# Mutations in an antibody against dihydrofolate reductase

A lysine on one helix of dihydrofolate reductase is the landmark of this site, where both chains of an antibody Fv meet it. Nearby lie a nonpolar patch and a loop bearing a glutamine and a histidine. Every structure and outcome here is predicted by computer, and none is measured.

Target sequence: MKLKLIYARAANGVIGLNNQMPWHLPEDLAHFKRTTLGCPVLMGRKTWESIPAKFRPLPGRANLVITRQLNWHAEGALVVHSLEEGLSLALAHCPEGKDLWVMGGAEIYAQAASIAEEAVVTEIDATFEGDAFAPTLGATWHEVSRESHVSTTGLKYSFVTYRQTL

Starting antibody: VH: EVQLVESGGGLVQPGGSLRLSCAASGFTISDDEMNWVRQAPGKGLEWVGQIYQQVDKITTHYAESVKGRFTISRDDSKNSLYLQMNSLKTEDTAVYYCARRGLEDRSLFYWGQGTTVTVSS VL: DIVMTQTPLSLSVTPGQPASISCKSSQSLNNFPLYSTLNWVLQKPGQSPQRLIYEITSRDSGVPDRFSGSGSGTDFTLKISRVEAEDVGVYYCMQDTETLTFGQGTKLEIK

In silico complex, binder last:
């Protein structure tokens, strides 16, 4: 089981505004589902709470939620209190040949970026106002693939895979 | 083939009660979100309420205009959706539709033919 | 509750000409990590409603490609590139994030 990041970001690094995406990119939503289906996903409590209640937990995936709140519970959430605990619990819910995906928010991406092996990033070729930002992928990261597209909505974007040499 | 057939509409006096049914075929109603939507004569569409199930939790929601008076239920053995309407008002006069929305597959959306409820003295 | 506001409420169009309907929501309909929750519904005279477009831009099966949806966040548009006689009816925008709410409707007529 490997630890991987998945996110979409604007050209200025924005990943969200008021706990929502500031853009419409249906191709990225399909990409997220295709990439994560059958895998455990790890998210912060605010990201969990941003998902509308009738879509929680995300179907076909073990939903791990990191929170510092020791008494926090939600139906369908596998609650953990640290990234280390999340990794340990994910092993029990990860099918052979599948990996753990960090799906947000900004704080959880930042914690995971130092130890993650891969990041699958949708890079949107536009700027957006936002209050949440992608992690800085440092010098140990390198681009391994890039597929550039134009959405049916007119946005230019690329699906980019990065790997970290540790 | 997906079909939704509403029934149980009719004439009722203000303060009365009525129970609408929606018989579903071609899918299992417990897998999806089921909605009631109404349309008063000459007016637009108005959502009434919904029922869906995630894992083992059944959830209902209601429009404020009907909350406390209407109850949505289903009978999975009959693959049927129900709307119990109590304390009816003349403002509840409408064609009532049941509608299926896929909970996971958002491409799925189906309407019934509607049943007419008239609340009049 | 999310309020949906449509403009115009009535539209009279010469056959073969384009039509455009605007919808504004009281809060953003872009939901992380899920689909956008803006839909367009048509009710033809004497018929049940039918959905035309879901997730802002996705046409339902059998919907002609002259119908297109666009927008993001709180501002959305349905366009008909060339109106035909069969397009008459009332058009509603609808959001389905938690509950469902509809716009007031736009009546499309042929002049």
């Amino acid at each position: 089981m490997k630890l991987k990041l998945i996110y979409a970001r604007a050209a200025n690094g924005v990943i969200g505004l008021n706990n929502q995406m500031p853009w419409h990119l249906p191709e990225d939503l399909a990409h997220f589902k295709r990439t994560t289906l059958g895998c455990p996903v790890l998210m912060g409590r605010k990201t969990w709470e941003s998902i509308p209640a009738k879509f929680r937990p995300l179907p076909g995936r073990a939903n791990l939620v990191i929170t510092r709140q020791l008494n926090w519970h939600a139906e369908g959430a596998l609650v953990v209190h640290s990234l280390e605990e999340g990794l340990s619990l994910a092993l029990a819910h990860c099918p052979e040949g599948k990996d753990l995906w960090v799906m947000g928010g900004a704080e959880i991406y930042a914690q995971a970026a130092s130890i993650a092996e891969e990041a699958v990033v949708t890079e949107i070729d536009a700027t957006f106002e936002g209050d949440a930002f992608a992690p800085t992928l440092g010098a140990t990261w390198h681009e391994v693939s890039r597929e550039s597209h134009v959405s049916t909505t007119g946005l230019k974007y690329s699906f980019v895979t990065y790997r970290q040499t540790l | 083939e997906v079909q939704l057939v509403e029934s149980g509409g009719g004439l009722v006096q203000p303060g009365g009660s009525l129970r609408l049914s929606c018989a579903a075929s071609g899918f299992t109603i417990s897998d999806d979100e089921m909605n009631w939507v109404r349309q008063a004569p000459g007016k637009g569409l108005e959502w009434v309420g919904q029922i869906y199930q995630q894992v083992d939790k059944i959830t209902t929601h209601y429009a404020e205009s009907v909350k406390g008076r209407f109850t949505i239920s289903r009978d999975d053995s009959k693959n049927s959706l129900y709307l119990q309407m109590n304390s009816l008002k003349t403002e509840d006069t409408a064609v009532y539709y049941c509608a299926r929305r896929g909970l996971e597959d958002r491409s799925l959306f189906y309407w019934g033919q509607g049943t007419t409820v008239t609340v009049s003295s | 509750d999310i309020v949906m506001t449509q403009t115009p409420l009535s539209l009279s169009v010469t056959p073969g000409q384009p039509a455009s309907i605007s919808c504004k929501s009281s809060q953003s309909l872009n939901n992380f990590p899920l689909y956008s929750t803006l839909n367009w519904v048509l009710q033809k005279p004497g018929q049940s409603p039918q959905r035309l477009i879901y997730e802002i831009t996705s046409r339902d099966s059998g919907v002609p490609d002259r119908f297109s949806g666009s927008g993001s966040g709180t501002d959305f548009t349905l366009k008909i590139s060339r109106v035909e006689a069969e397009d008459v009816g009332v058009y509603y925008c609808m959001q389905d994030t938690e509950t469902l709410t509809f716009g007031q409707g736009t009546k499309l007529e042929i002049k």

Numbering runs sequentially along each chain. At the start, target Lys54 forms a salt bridge with heavy-chain Glu33, while light-chain Phe32 and Pro33 cover the patch made by target Met21, Phe32, Ile51, Leu58 and Met103.

## Heavy-chain Y52D and E104D

In terms of predicted binding, heavy-chain Y52D with E104D is a large step backward from the start. Heavy-chain Tyr52 originally rests against target Lys54, and heavy-chain Glu104 against target Pro59. The variant cannot be placed reliably on the target, so its contacts are unknown. The short aspartates may offer too little packing surface, though neither can be blamed individually.

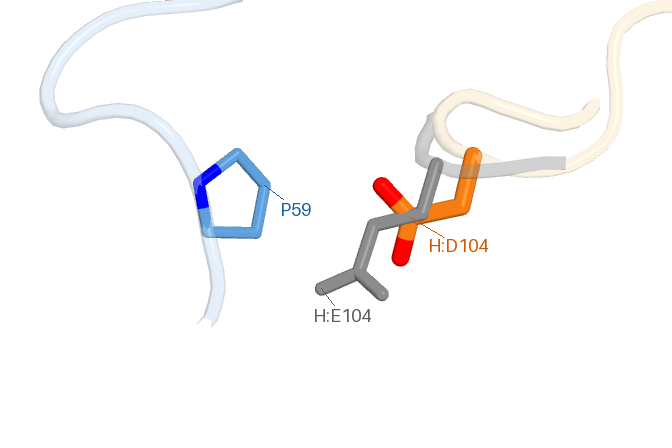
Heavy-chain E104D beside target Pro59, with the old side chain gray, the new one orange and the target blue. In every panel, a dashed line is a polar contact in that particular model; the text follows the consensus of the predictions, so the two can differ.

## Light-chain N30I and N31F

Once light-chain N30I and N31F are introduced, the antibody is predicted to bind more tightly. In CDR-L1, Ile30 trades the asparagine's hydrogen bond to the backbone of target Trp23 for contact with target Met21. Light-chain Phe31 meets target Pro52 as the asparagine does, but an aromatic ring offers proline a broader nonpolar face. Both mutations carry forward.

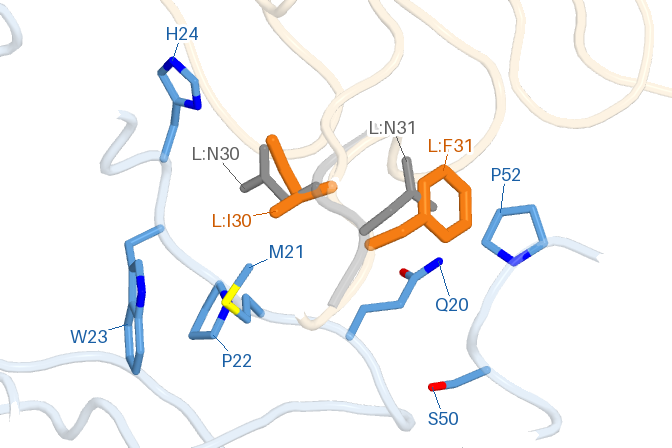
Light-chain N30I and N31F near target Met21, Trp23 and Pro52.

## Light-chain T37W

The light-chain T37W variant's modelled grip is far looser than that of the best design so far. Threonine touches target Phe55, and tryptophan reaches target Pro52 as well. However, heavy-chain Arg106 leaves target Phe55, light-chain Thr97 leaves target Pro52, and light-chain Asp96 loses its backbone hydrogen bond to target Lys54. The indole probably crowds out its neighbours.

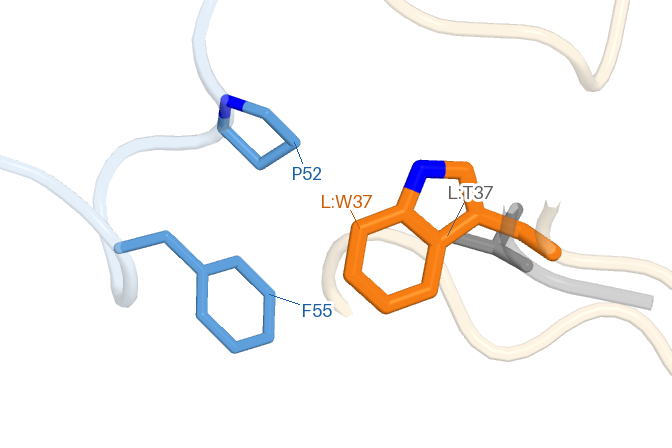
Light-chain T37W with target Pro52 and Phe55.

## Heavy-chain K57V and light-chain S36R

With heavy-chain K57V and light-chain S36R, the antibody is expected to bind less avidly. Where serine only grazes target His24, arginine hydrogen-bonds to it and extends to target Leu29, but light-chain Ile30 loses target Met21. Heavy-chain Val57 still touches target Glu75, without lysine's complementary charge. Either cost might outweigh the new bond.

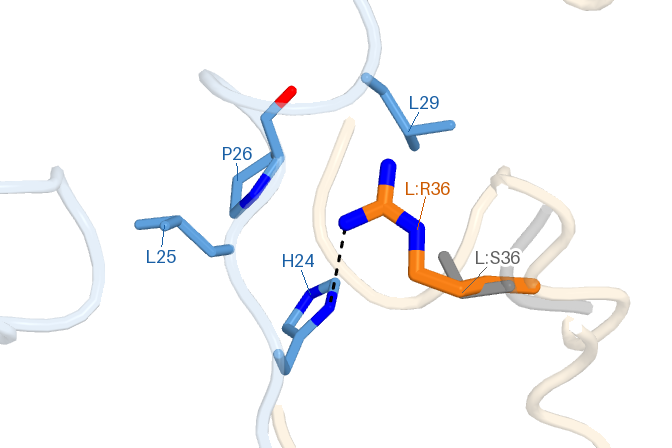
Light-chain S36R among target His24, Leu25, Pro26 and Leu29.

## Light-chain I30N

The predicted interaction benefits from light-chain I30N. Asparagine gives up contact with target Met21 and restores the hydrogen bond to the backbone of target Trp23. Further along the loop, light-chain Phe31, Phe32 and Leu34 pick up target Gln20, Phe32 and Pro52, respectively. This becomes the best design so far. It differs from the start only by light-chain N31F, which isolates that phenylalanine as a gain.

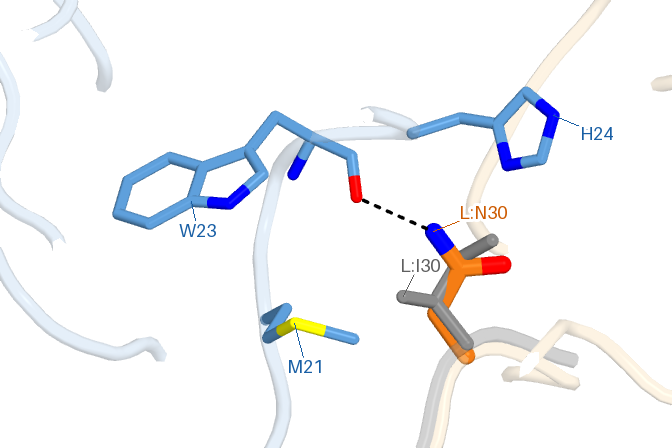
Light-chain I30N beside target Met21, Trp23 and His24.

## Light-chain N30A

For computed binding, light-chain N30A is a step backward. Alanine cannot make the side-chain hydrogen bond to target Trp23 and merely brushes target Gln20 and Met21. Light-chain Phe32 and Tyr35 also lose contacts. Asparagine now beats both a small and a larger nonpolar residue, suggesting that its amide helps position the loop.

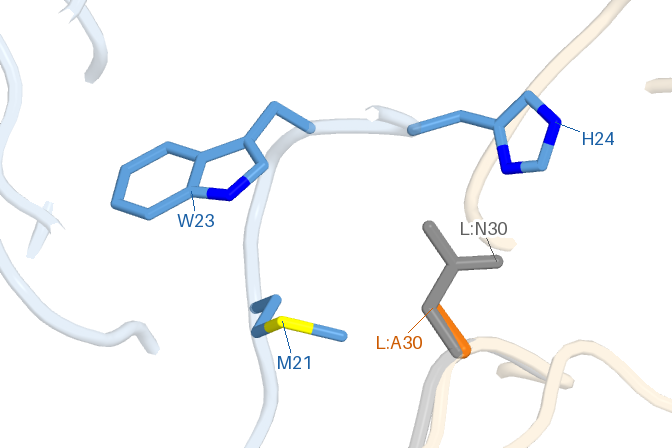
Light-chain N30A beside target Met21, Trp23 and His24.

## Light-chain S28D and I56F

Once light-chain S28D and I56F are in place, the antibody becomes a much weaker predicted binder. Aspartate loses serine's hydrogen bond to target Gln20, and light-chain Phe31 leaves that residue too. Phenylalanine lies against target His24, just as isoleucine does. Disruption around target Gln20 is a plausible cause, but the bulkier ring may contribute.

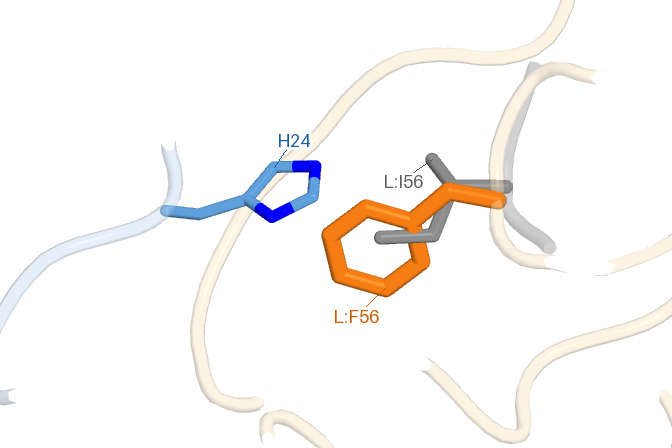
Light-chain I56F at target His24, with the old binder laid onto the new pose.

## Heavy-chain R101P and light-chain P33L

The variant with heavy-chain R101P and light-chain P33L has a looser computed grip than the best design so far. Removing the arginine takes a positive charge away from target Lys54, which should help in principle, though proline makes no lasting contact in its place. Light-chain Leu33 keeps target Phe32 and Met103 but loses target Ile51 and Leu58, and the bond from light-chain Asn30 to target Trp23 disappears. The rigid light-chain proline may be shaping CDR-L1 to fit the patch.

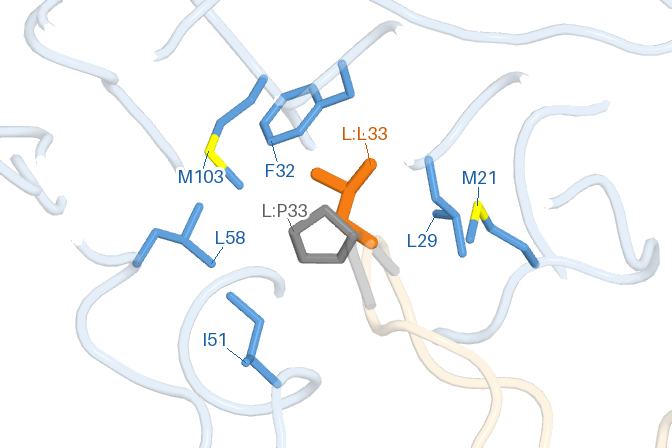
Light-chain P33L among target Phe32, Ile51, Leu58 and Met103.

## Light-chain T97K and E98F

With light-chain T97K and E98F, the antibody is predicted to bind far less avidly. Both CDR-L3 positions still touch target Pro52, and the backbone bond from position 98 to target Lys54 survives. Phenylalanine, however, cannot replace glutamate's hydrogen bond to the backbone of target Ala53. Removing an acid and adding a base probably also makes this loop a poorer partner for target Lys54.

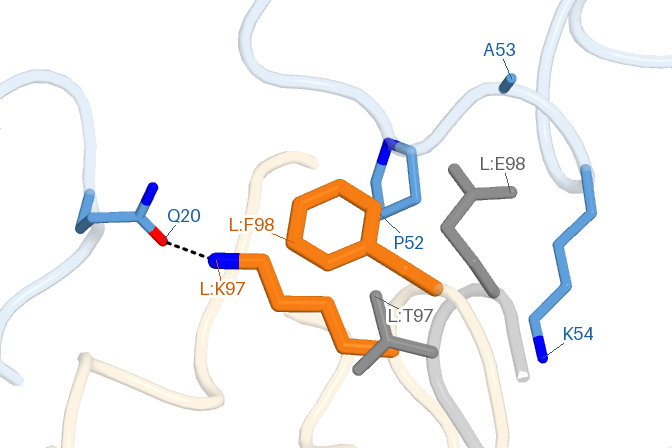
Light-chain T97K and E98F near target Gln20, Pro52, Ala53 and Lys54.

## Light-chain F31N and T57S

The modelled interaction suffers greatly with light-chain F31N and T57S. Serine preserves threonine's hydrogen bond to target His24, while asparagine keeps target Pro52 but loses target Gln20. CDR-L1 contacts shift: Leu34 and Tyr35 gain some, but Asn30 loses target Trp23 and Pro33 loses target Ile51. This agrees with the earlier gain from light-chain Phe31, although the serine is not tested alone.

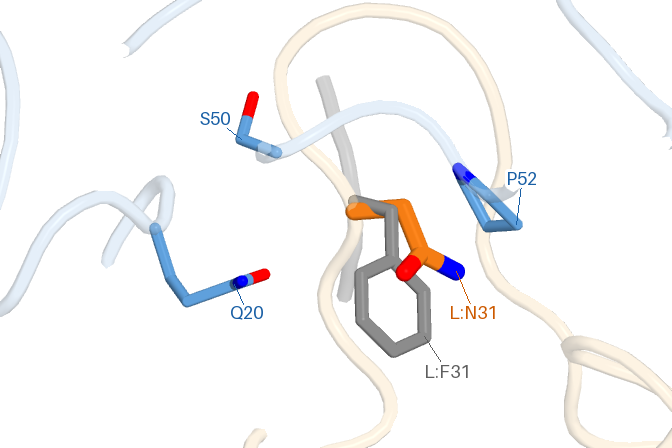
Light-chain F31N with target Gln20, Ser50 and Pro52.

## Heavy-chain Q54K and light-chain L34I

In terms of predicted binding, heavy-chain Q54K with light-chain L34I improves on the best design so far. The glutamine touches target Lys54 and bonds to its backbone, and the new lysine does the same with both target Lys54 and Arg56. Its amine presumably finds backbone carbonyls, which would explain how it suits two basic neighbours. Light-chain Ile34 retains leucine's contacts with target Pro52 and Phe55, and heavy-chain Val55 gains target Pro57. Both mutations carry forward, with their separate contributions unresolved.

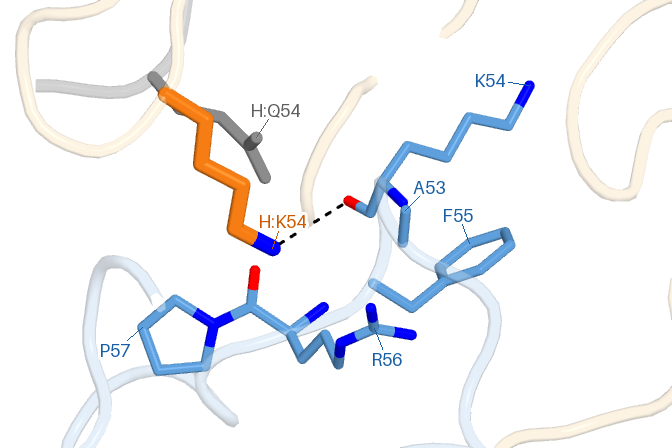
Heavy-chain Q54K along target Ala53, Lys54, Phe55, Arg56 and Pro57.

## Heavy-chain R106K and light-chain D96P

Once heavy-chain R106K and light-chain D96P are introduced, computed binding becomes much weaker. Lysine stays against target Phe55, as arginine does. Proline has no backbone amide hydrogen and restricts the loop's shape, and either feature could explain why light-chain position 96 loses its backbone bond to target Lys54. Light-chain Thr97 gains such a bond, apparently without compensating.

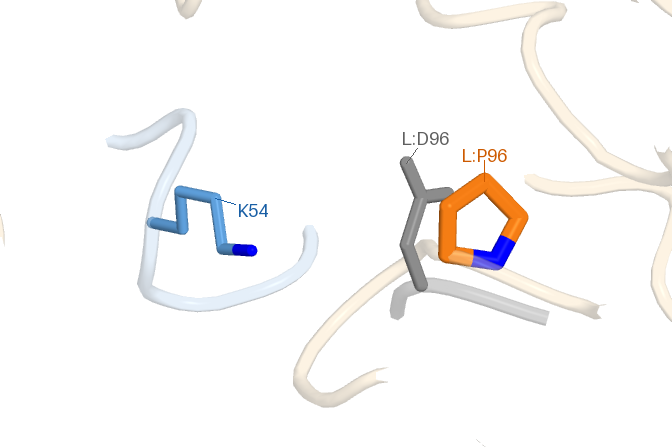
Light-chain D96P beside target Lys54.

## Light-chain T97W

The light-chain T97W variant's predicted grip is far looser. Tryptophan keeps threonine's contact with target Pro52, but light-chain Ile34 loses its own. Heavy-chain Glu33 stops packing against target Lys54, and heavy-chain Lys54 loses its bond to that residue's backbone. As at light-chain position 37, extra bulk seems to unsettle the surrounding fit.

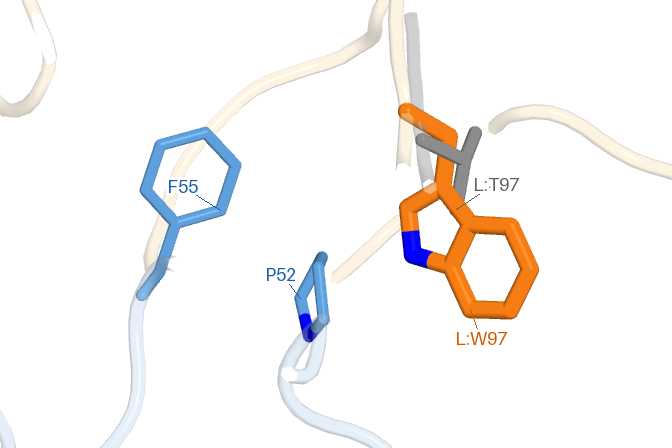
Light-chain T97W with target Pro52 and Phe55.

## Heavy-chain Q53E and light-chain Y35G

With heavy-chain Q53E and light-chain Y35G, the antibody is expected to bind more avidly, and both are kept. The contacts do not explain this. Heavy-chain position 53 has no persistent partner before or after. Tyrosine touches target Pro26 and Leu29 and bonds to the backbone of target Ala30, whereas glycine only skims target Met21 and Leu29. Glycine might relax the loop, or glutamate might attract the target's basic residues from a distance.

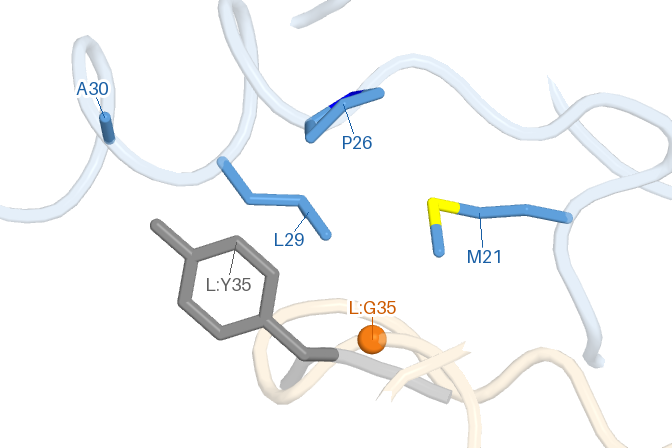
Light-chain Y35G near target Met21, Pro26, Leu29 and Ala30.

## The overall best design

This last variant is the best overall, with a confidently modelled interface and far better predicted binding than the start. It carries heavy-chain Q53E and Q54K and light-chain N31F, L34I and Y35G.

Final antibody: VH: EVQLVESGGGLVQPGGSLRLSCAASGFTISDDEMNWVRQAPGKGLEWVGQIYEKVDKITTHYAESVKGRFTISRDDSKNSLYLQMNSLKTEDTAVYYCARRGLEDRSLFYWGQGTTVTVSS VL: DIVMTQTPLSLSVTPGQPASISCKSSQSLNFFPIGSTLNWVLQKPGQSPQRLIYEITSRDSGVPDRFSGSGSGTDFTLKISRVEAEDVGVYYCMQDTETLTFGQGTKLEIK

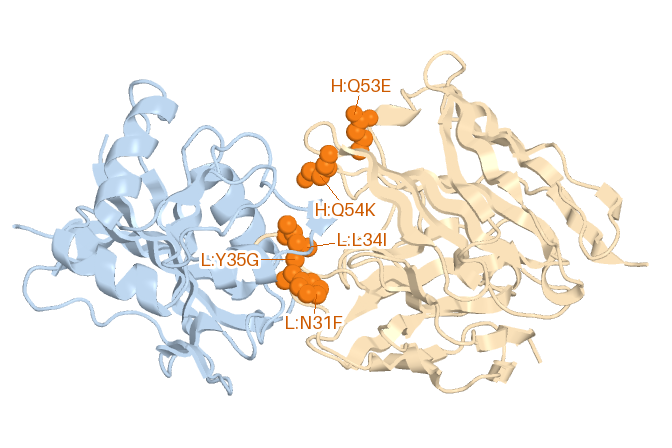
The whole final complex, with the target pale blue, the binder pale orange and side chains that differ from the start as orange spheres.

## What this target wants

The predictions favor a CDR-L1 that combines nonpolar packing with polar anchors. The clearest preferences are light-chain Phe31 against target Gln20 and Pro52, and light-chain Asn30 bonded to the backbone of target Trp23. The favored design also keeps light-chain Phe32 and Pro33 on the nonpolar patch and light-chain Ser28 bonded to target Gln20.

Around target Lys54, the favored arrangement uses the charge of heavy-chain Glu33, the ring of heavy-chain Tyr52 and backbone bonds from light-chain Asp96 and Glu98, while heavy-chain Lys54 supplies a long donor to the target backbone. These roles are less certain, since they rest on modelled contacts and paired mutations.

The predictions disfavor tryptophan in place of the compact threonines at light-chain positions 37 and 97, and alanine or isoleucine at light-chain position 30. Paired variants also caution against aspartate at heavy-chain position 52, and against proline or added positive charge in this part of CDR-L3. A larger side chain appears to be a poor trade when it costs its neighbours their contacts.